# Mutating an antibody Fv against a Halobacterial output domain

The target is a Halobacterial output domain-containing protein from Halobacteriales, possibly just one domain of it: MNGELVVEYDEEFDRHVVEFDADDDRSTSEVVVYAVSEVSGEEPTTLRPLGTVIDPDALDTIFDRCPDDDRGDAHISFEYEGYEVTVFSHGRLTITESRT

The starting Fv, with VH and VL each numbered sequentially: VH: QVQLTESGPGLVAPSQSLSITCTVSGFSLTDKQVHWVRQPPGKGLEWLVVIFVSGSTAYNSALKSRLSISKDNSKSQVFLKMNSLQTDDTAMYYCARNRVLKYWGQGTTLTVSS VL: DIELTQSPATLSVTPGDSVSLSCRASQSVRYRLHWYQQKSHESPRLLIKYAKHRESGIPSRFSGSGSGTDFTLSINSVETEDFGMYFCQQSRKNPSTFGGGTKLEIK

Folding the sequences together gives this model.
């Protein structure tokens, strides 16, 4: 069984933060689902499938290493399960309560 | 503006069932989870149940056999039912929004008495 | 279930005193511990979320500390409007649970 995700809280910015390695055995989609499960308290199997709210290939593209080194802070933001989720190309995920 | 409002029967006889409604405004039940919490007179807070965005639920372990929760997203309403009421179910019943309970209703009093 | 134990049950103080309220969890809740104030005949009011984050509009005399199993709510220079009940709550595991409360009362 792979290591448990560590979801931390960043008091300064009032948001949940996960750091994960781009070499992690888990897909970016799996990391998002389990992080939102941890934050919301809802079981991962009852969450809405992530593909209904964002293209999973778009998430995989953020981690594709192309020769363009100035993409160190590239990110994708979307709403999922009442949270605003941002995934950064350097292996950082942030989760905040959605304003809507 | 975010509001939650509880409504219920007020007085119920022992062994009967409770049905309480939480009506919400200023947000959608498709975006936020709702919790129920009760407080017996002069006592502490007891968490009862959550209904998540998806409609899935989690219950207080001691009360699970007597509780059910449901919602109607289009009516902005969450429904709490409790069966087999006893006098120690007398309490103020609150609904509250989301995992961290910033927004609470005013509460509705349930008295269970013969 | 995760049990939260608050102490003391009652704390009698004079306005101007500084106090600390304790909340201990039966297992780690990491930072997912929140503090509420409840005055007579009112709904609970969120003071501190995630152990240390003061909610908007909460006076700076309130602060939270701790992680894991041991948490503290501190009130610097208690004011007369601070008297009432204080509860901690964990949101790490279902079922979510509350502590038994600490009553802050005038001496």
């Amino acid at each position: 069984m792979n290591g448990e995700l560590v979801v931390e809280y960043d008091e300064e910015f009032d948001r949940h933060v996960v750091e994960f390695d781009a070499d992690d055995d888990r897909s970016t989609s799996e990391v998002v689902v389990y992080a939102v499960s941890e934050v919301s308290g809802e079981e991962p199997t009852t969450l809405r499938p992530l593909g209904t709210v964002i293209d999973p290939d778009a998430l995989d593209t953020i981690f594709d290493r192309c020769p363009d080194d100035d993409r160190g802070d590239a990110h994708i933001s979307f709403e999922y399960e009442g949270y605003e989720v941002t995934v950064f190309s350097h292996g950082r995920l942030t989760i905040t309560e959605s304003r809507t | 503006q975010v509001q939650l409002t509880e409504s219920g029967p007020g007085l119920v006889a022992p062994s009967q069932s409770l049905s309480i409604t939480c009506t919400v405004s200023g947000f959608s039940l498709t975006d936020k989870q709702v919790h129920w919490v009760r407080q017996p007179p002069g006592k502490g807070l007891e968490w009862l149940v959550v209904i998540f965005v998806s409609g899935s639920t989690a219950y207080n372990s001691a009360l699970k056999s007597r509780l059910s929760i449901s919602k109607d997203n289009s009516k902005s309403q969450v429904f709490l039912k409790m069966n087999s009421l006893q006098t120690d179910d007398t309490a103020m019943y609150y609904c509250a929004r989301n995992r961290v309970l910033k927004y609470w209703g005013q509460g509705t009093t349930l008295t269970v008495s013969s | 279930d995760i049990e939260l134990t608050q102490s003391p049950a009652t704390l009698s103080v004079t306005p101007g005193d500084s106090v600390s309220l304790s909340c201990r969890a039966s297992q780690s809740v990491r930072y997912r511990l929140h503090w509420y104030q409840q005055k007579s005949h009112e709904s609970p009011r969120l003071l501190i979320k995630y152990a240390k984050h003061r909610e908007s509009g909460i006076p700076s005399r309130f602060s939270g500390s701790g992680s894991g199993t041991d948490f503290t709510l501190s009130i610097n220079s208690v004011e007369t409007e601070d008297f009432g009940m204080y509860f901690c709550q964990q949101s790490r595991k279902n079922p979510s649970t509350f502590g038994g409360g600490t009553k802050l009362e005038i001496k």

All structures and outcomes here are computational predictions, and none has been tested at the bench.

Trial 1. In the VH D31Y/N98R variant, predicted binding is far weaker than in the starting design, our first incumbent. VH D31 in CDR-H1 rests against target T100, while VH N98 in CDR-H3 lies against target E97 and hydrogen-bonds to it. Arginine beside a glutamate sounds attractive, but both replacements are much larger and may not fit. The variant has no reliable pose, and we cannot separate the mutations.

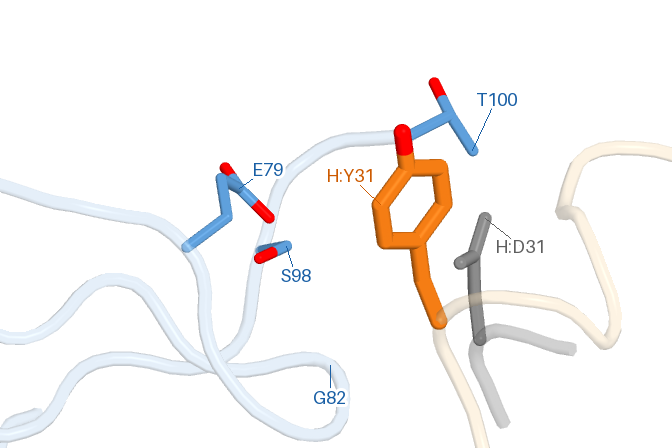
VH D31Y near target E79, G82, S98 and T100, with the old side chain gray, the new one orange and target residues blue. These views use one predicted model apiece and draw its polar contacts as dashes; the text goes by what most predictions agree on, which may be fewer bonds.

Trial 2. For VH N98I/R99A, we'd expect binding to be much weaker than the incumbent's. Isoleucine cannot make the hydrogen bond from VH N98 to target E97, and alanine removes most of the VH R99 side chain that lies against target S40. Either loss could explain why no dependable complex emerges.

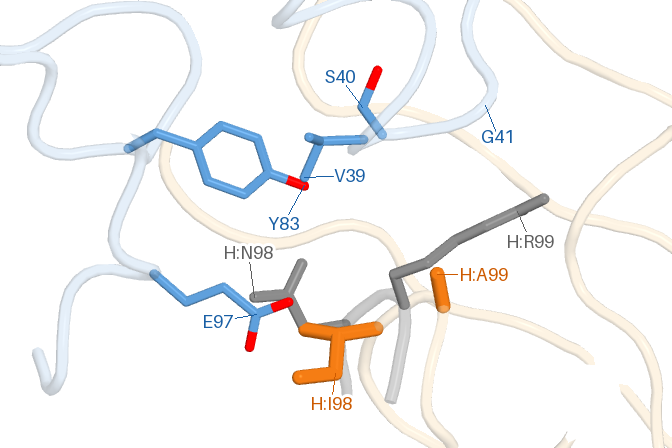
VH N98I/R99A with target V39, S40, G41, Y83 and E97.

Trial 3. VH D31P/S56N is predicted to reduce binding sharply. In the incumbent, VH S56 in CDR-H2 hydrogen-bonds to target E42 and T46. Asparagine places its polar atoms farther out, while proline removes VH D31's side-chain polarity and constrains the CDR-H1 backbone. The variant's placement is too uncertain to show which matters.

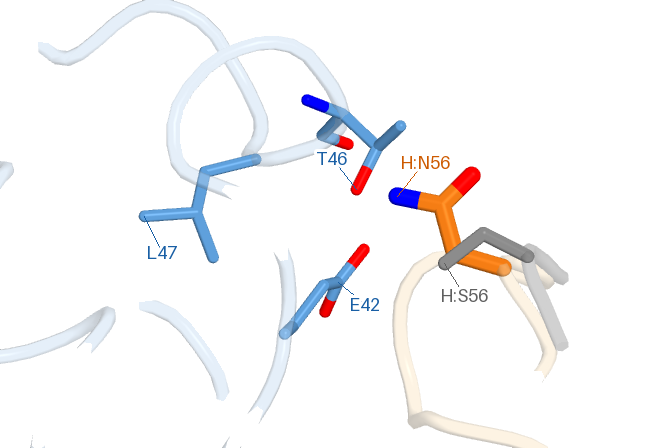
VH S56N, laid onto the earlier design's pose, with target E42, T46 and L47.

Trial 4. With VH S54N applied, predicted binding is greatly reduced. The CDR-H2 serine hydrogen-bonds to target E42 and the backbone of target T46. Asparagine can donate hydrogen bonds too, yet this variant finds no convincing pose. The contacts do not explain the loss, which tells us only how this mutation fares in the starting background.

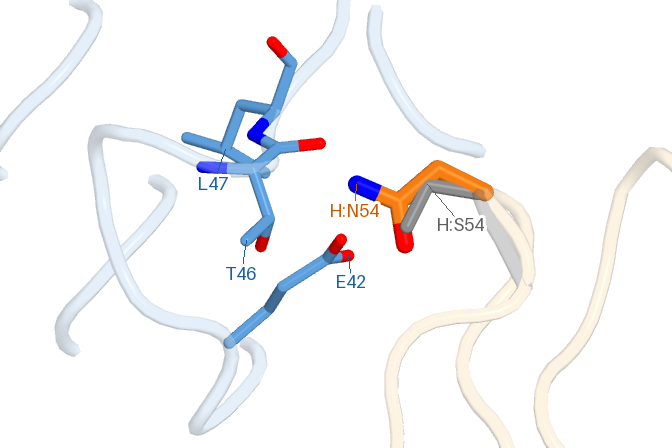
VH S54N, laid onto the earlier design's pose, with target E42, T46 and L47.

Trial 5. In the VH V53Y variant, the modelled association with the target is far weaker than in the incumbent. The compact CDR-H2 valine sits against E81, in a target loop. With tyrosine, the complex can no longer be placed reliably. Because this is a single mutation we can assign the loss to it, and a reasonable inference is that the ring is too large.

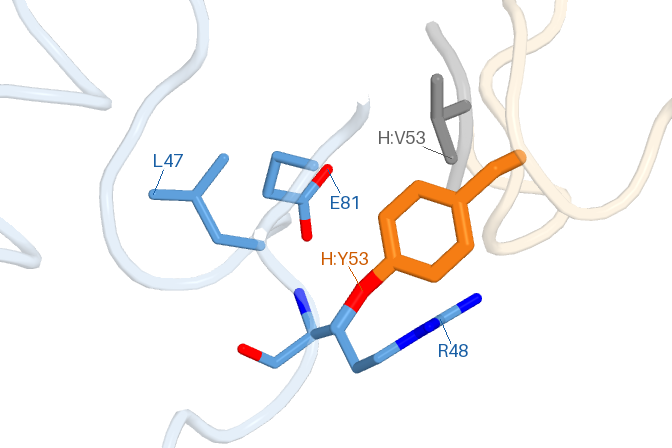
VH V53Y beside target L47, R48 and E81.

Trial 6. For VH K102E/VL R30V, we'd expect stronger binding than the incumbent's. VH position 102, in CDR-H3, makes no lasting target contact with either side chain. In CDR-L1, VL R30 hydrogen-bonds to the backbone of target V7, and valine gives that up. The salt bridge from VH R97 to target E97 also disappears. These losses do not explain the gain, and neither does charge attraction, since the Fv becomes less positive against an acidic target. Both mutations enter the new incumbent.

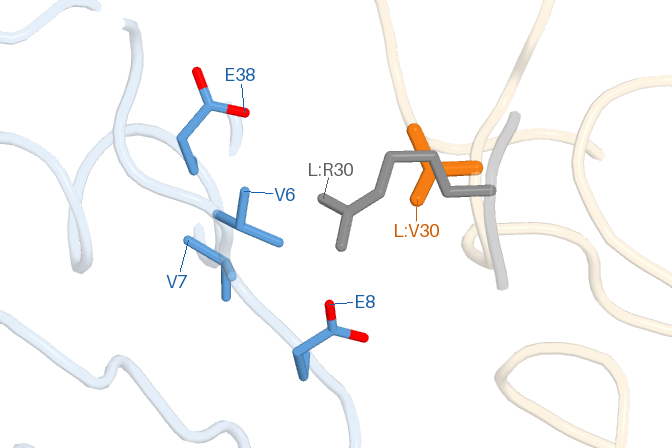
VL R30V near target V6, V7, E8 and E38.

Trial 7. VH F52Q/VL Y31V cuts predicted binding severely. VH F52 in CDR-H2 lies over target G41 and E42, where glycine's lack of a side chain lets a flat ring approach the backbone. VL Y31 in CDR-L1 covers target V7, E8, Y9 and H16 and hydrogen-bonds to that histidine. Neither replacement offers a comparable flat surface, which may be why no credible pose remains.

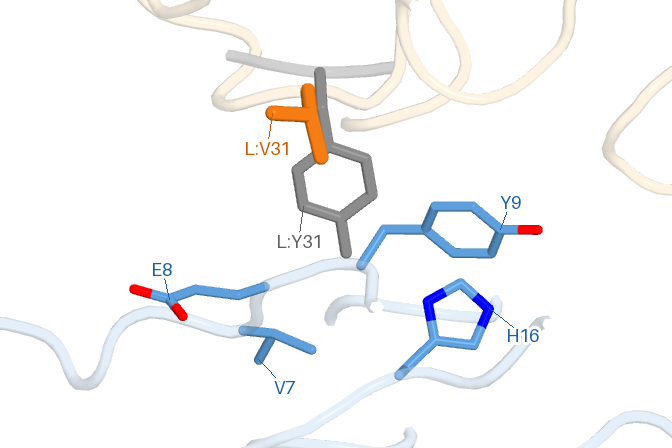
VL Y31V with target V7, E8, Y9 and H16.

Trial 8. With VH K32T/Q33T applied, binding is presumably much reduced. In the incumbent's CDR-H1, VH K32 forms a salt bridge with target E97 and hydrogen-bonds to the backbone of target S98, while VH Q33 bonds to the backbone of target S40. Threonine is polar but short and uncharged, so it probably cannot stand in at one or both positions. The variant's pose is unresolved.

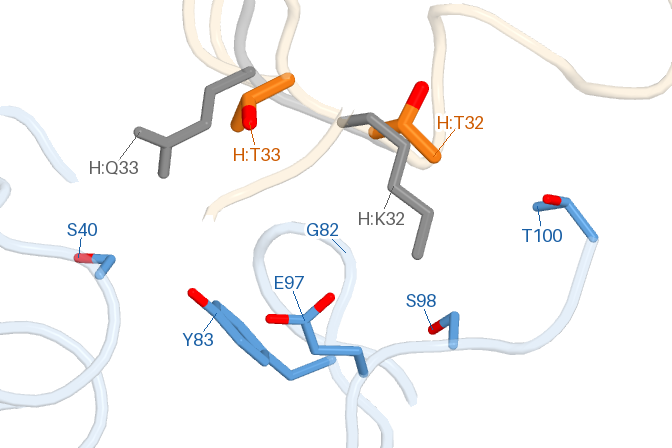
VH K32T/Q33T with target S40, G82, Y83, E97, S98 and T100.

Trial 9. In the VH V34I variant, predicted binding is about as strong as in the incumbent. Although this position belongs to CDR-H1, neither valine nor isoleucine makes steady contact with the target. A slightly larger hydrophobic side chain appears to be tolerated without adding anything, and the incumbent keeps valine.

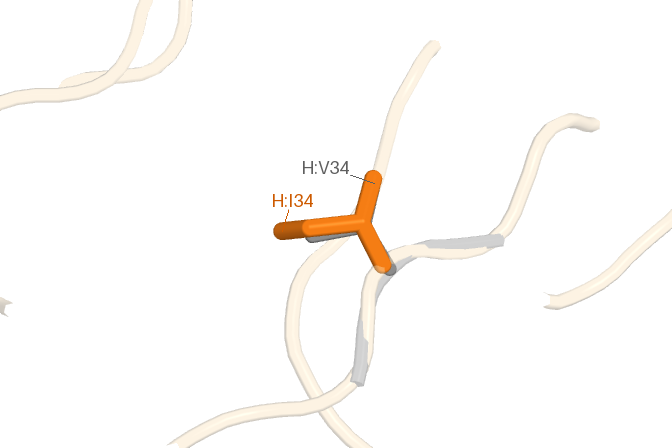
VH V34I, with no target residue close enough to draw.

Trial 10. For VH S54N/VL S91D, we'd expect tighter binding than the incumbent's. VH S54 at this point bonds only to target E42. Asparagine keeps that bond, reaches target E81 and the T46 backbone with further hydrogen bonds, and rests against E81. VL position 91, in CDR-L3, has no steady target contact before or after. Elsewhere, VH R99 trades its bond to the target's S40 backbone for the E38 and V39 backbones and settles against G41, while VL Y31 loses its bond to target H16.

The amide seems well suited to the neighbouring glutamates, but recall that S54N alone fared very poorly in trial 4. Its effect apparently depends on VL S91D, the trial 6 mutations, or both. The pair is carried forward.

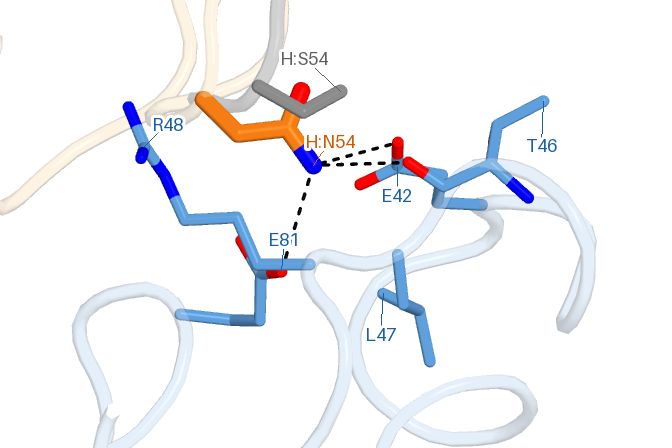
VH S54N among target E42, T46, L47, R48 and E81.

Trial 11. VH F52L/VL R92S is expected to weaken binding greatly. Leucine keeps VH position 52 hydrophobic but lacks the flat face that covers target G41 and E42. Serine removes the salt bridge between VL R92, in CDR-L3, and target E38. With no trustworthy pose for the variant, both remain plausible causes.

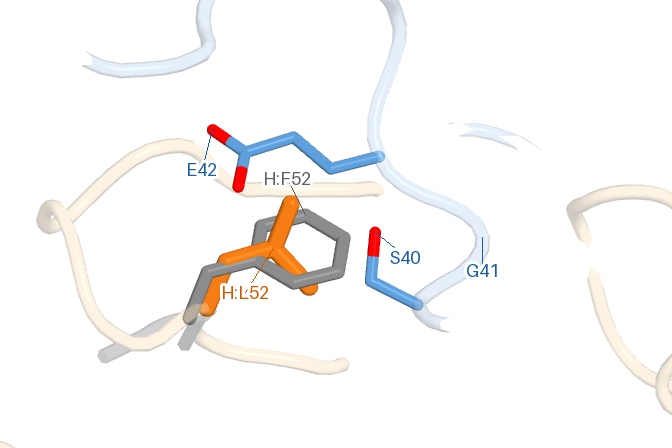
VH F52L, laid onto the earlier design's pose, with target S40, G41 and E42.

Trial 12. With VL S96L applied, predicted binding is enhanced. Neither side chain at this CDR-L3 position steadily touches the target, but other contacts shift. VH R99 returns from the target's E38 and V39 backbones to that of S40. VL Y31 releases the target's V7 backbone and again lies against and bonds to H16. Leucine may improve packing within the Fv and so adjust the loops indirectly. This variant becomes the incumbent.

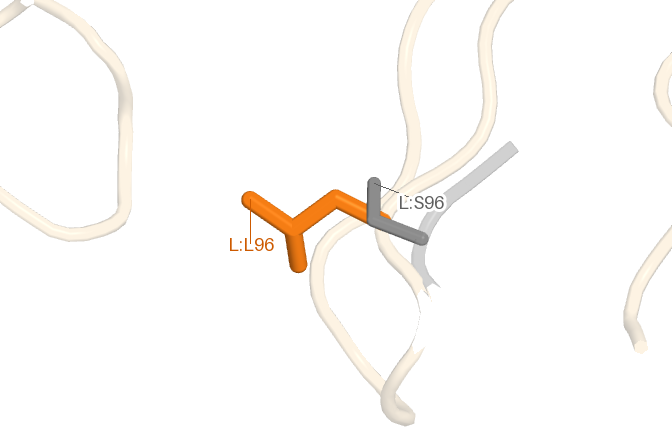
VL S96L, with no target residue close enough to draw.

Trial 13. In the VH Q33E/VL Y31F variant, computed binding is far weaker than in the incumbent. Glutamate loses VH Q33's bond to the target's S40 backbone, as expected if the amide was donating to a carbonyl. Phenylalanine preserves the VL Y31 packing but cannot hydrogen-bond to target H16. VH F52 and R99 also leave target G41, VL R92 loses a salt bridge to target E4, and VH E102 comes close to the like-charged target E97. Trial 10 improved despite losing the H16 bond, so Q33E is the likelier cause, though it is not isolated.

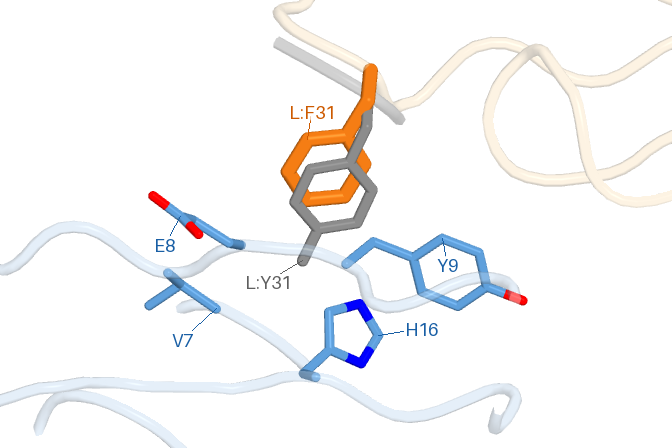
VL Y31F against target V7, E8, Y9 and H16.

Trial 14. For VH D31G/S56T, we'd expect binding on par with the incumbent's. Glycine gives up VH D31's hydrogen bond and packing with target T100 and only grazes target G82. Threonine keeps the hydroxyl bond from VH position 56 to target E42 and adds packing against target T46. The VL R92 salt bridge to target E4 is lost. Either these contacts matter little or the changes cancel. The incumbent stays.

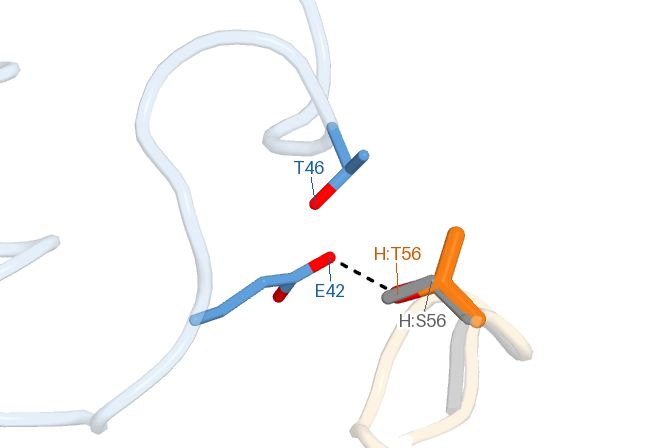
VH S56T beside target E42 and T46.

Trial 15. VH F52G/VL V30I lowers predicted binding by a wide margin. Valine and isoleucine alike merely brush target V7. Removing the VH F52 ring, however, leaves target G41 uncovered and only a glancing contact with E42. VH N54 loses its bond to target E42 and its packing on E81, and VH R99 releases the target's S40 backbone, though VH S56 gains contact with target T46. The ring probably helps seat its neighbours, making F52G the main suspect.

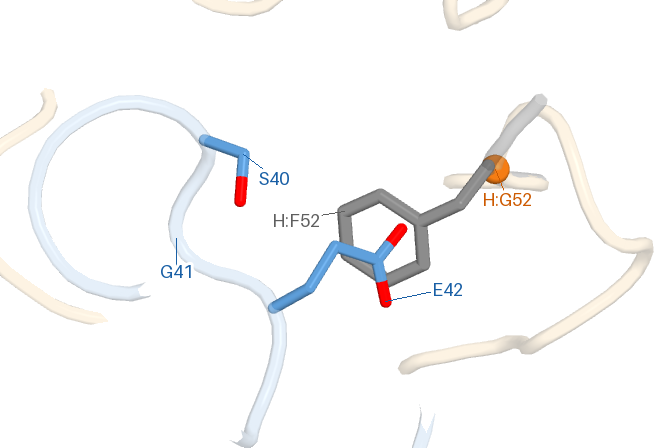
VH F52G with target S40, G41 and E42.

Trial 16. With VH N54S/S56R applied, binding is presumably reduced. Serine at VH position 54 keeps the bond to target E42 but loses asparagine's contacts with target T46, R48 and E81. Arginine at VH position 56 drops the E42 hydrogen bond and simply leans on T46, forming no salt bridge. A positive charge near a glutamate seems to be of little use without the right geometry. The incumbent is unchanged.

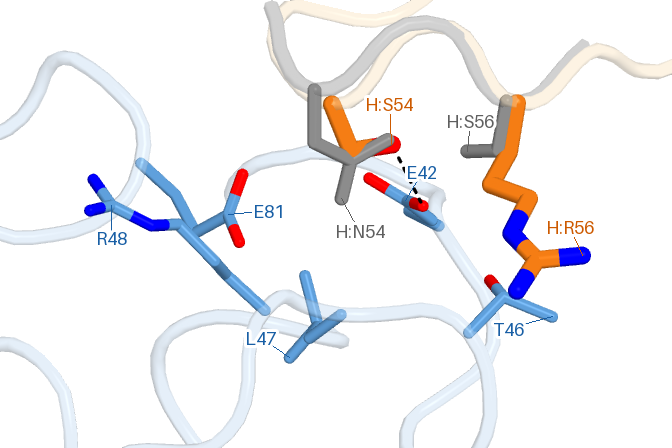
VH N54S/S56R with target E42, T46, L47, R48 and E81.

Trial 17. In the VH Q33H/R99F variant, predicted binding is much weaker than in the incumbent. VH Q33 and R99 both hydrogen-bond to the target's S40 backbone, and the arginine also lies along S40 and G41. Histidine offers a more rigid geometry, and phenylalanine has no side-chain donor, so this anchor is plausibly disrupted. No well-defined complex is obtained.

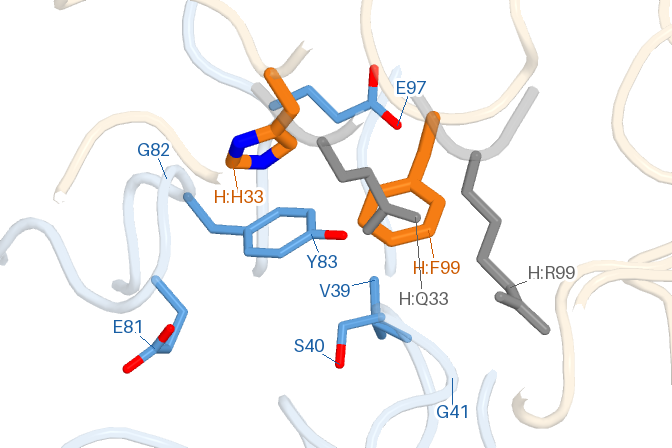
VH Q33H/R99F with target V39, S40, G41, E81, G82, Y83 and E97.

The best design is the incumbent from trial 12, carrying VH S54N/K102E and VL R30V/S91D/S96L. It has a confidently modelled interface and is predicted to bind far better than the start.

Its sequence is: VH: QVQLTESGPGLVAPSQSLSITCTVSGFSLTDKQVHWVRQPPGKGLEWLVVIFVNGSTAYNSALKSRLSISKDNSKSQVFLKMNSLQTDDTAMYYCARNRVLEYWGQGTTLTVSS VL: DIELTQSPATLSVTPGDSVSLSCRASQSVVYRLHWYQQKSHESPRLLIKYAKHRESGIPSRFSGSGSGTDFTLSINSVETEDFGMYFCQQDRKNPLTFGGGTKLEIK

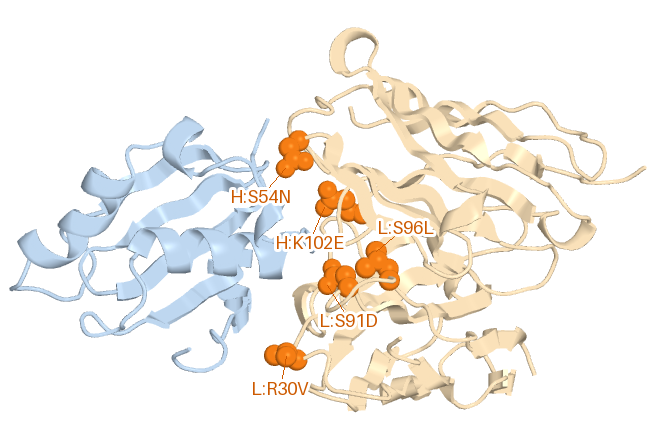
The final complex, with the target pale blue, the Fv pale orange and side chains that differ from the start as orange spheres.

For this target, the predictions favor an aromatic ring at VH F52 over target G41 and E42, with long hydrogen-bond donors at VH Q33 and R99 reaching the S40 backbone. Around target E42 and E81, they favor a compact VH V53, a small hydroxyl side chain at VH position 56, and VH N54 in the company of the other retained mutations. Target E97 is met by the positive VH K32 and the neutral amide of VH N98. Much of this evidence comes from paired mutations, so individual contributions remain inferences.

On the light chain, the model places the VL Y31 and Y50 rings against target Y9 and H16, with VL H53 also on Y9. VL K49 and R92 supply positive charges for target D14 and E4, and VL R32 and N94 bond to the target backbone at E38, V39 and G41. Of these, only VL Y31 and R92 were mutated.

The predictions argue against removing the interface rings, shortening or acidifying the donors to target S40, adding bulk at VH position 53, or introducing arginine merely because the target is acidic. They also favor attention to residues that barely meet the target or miss it altogether, as with leucine at VL position 96.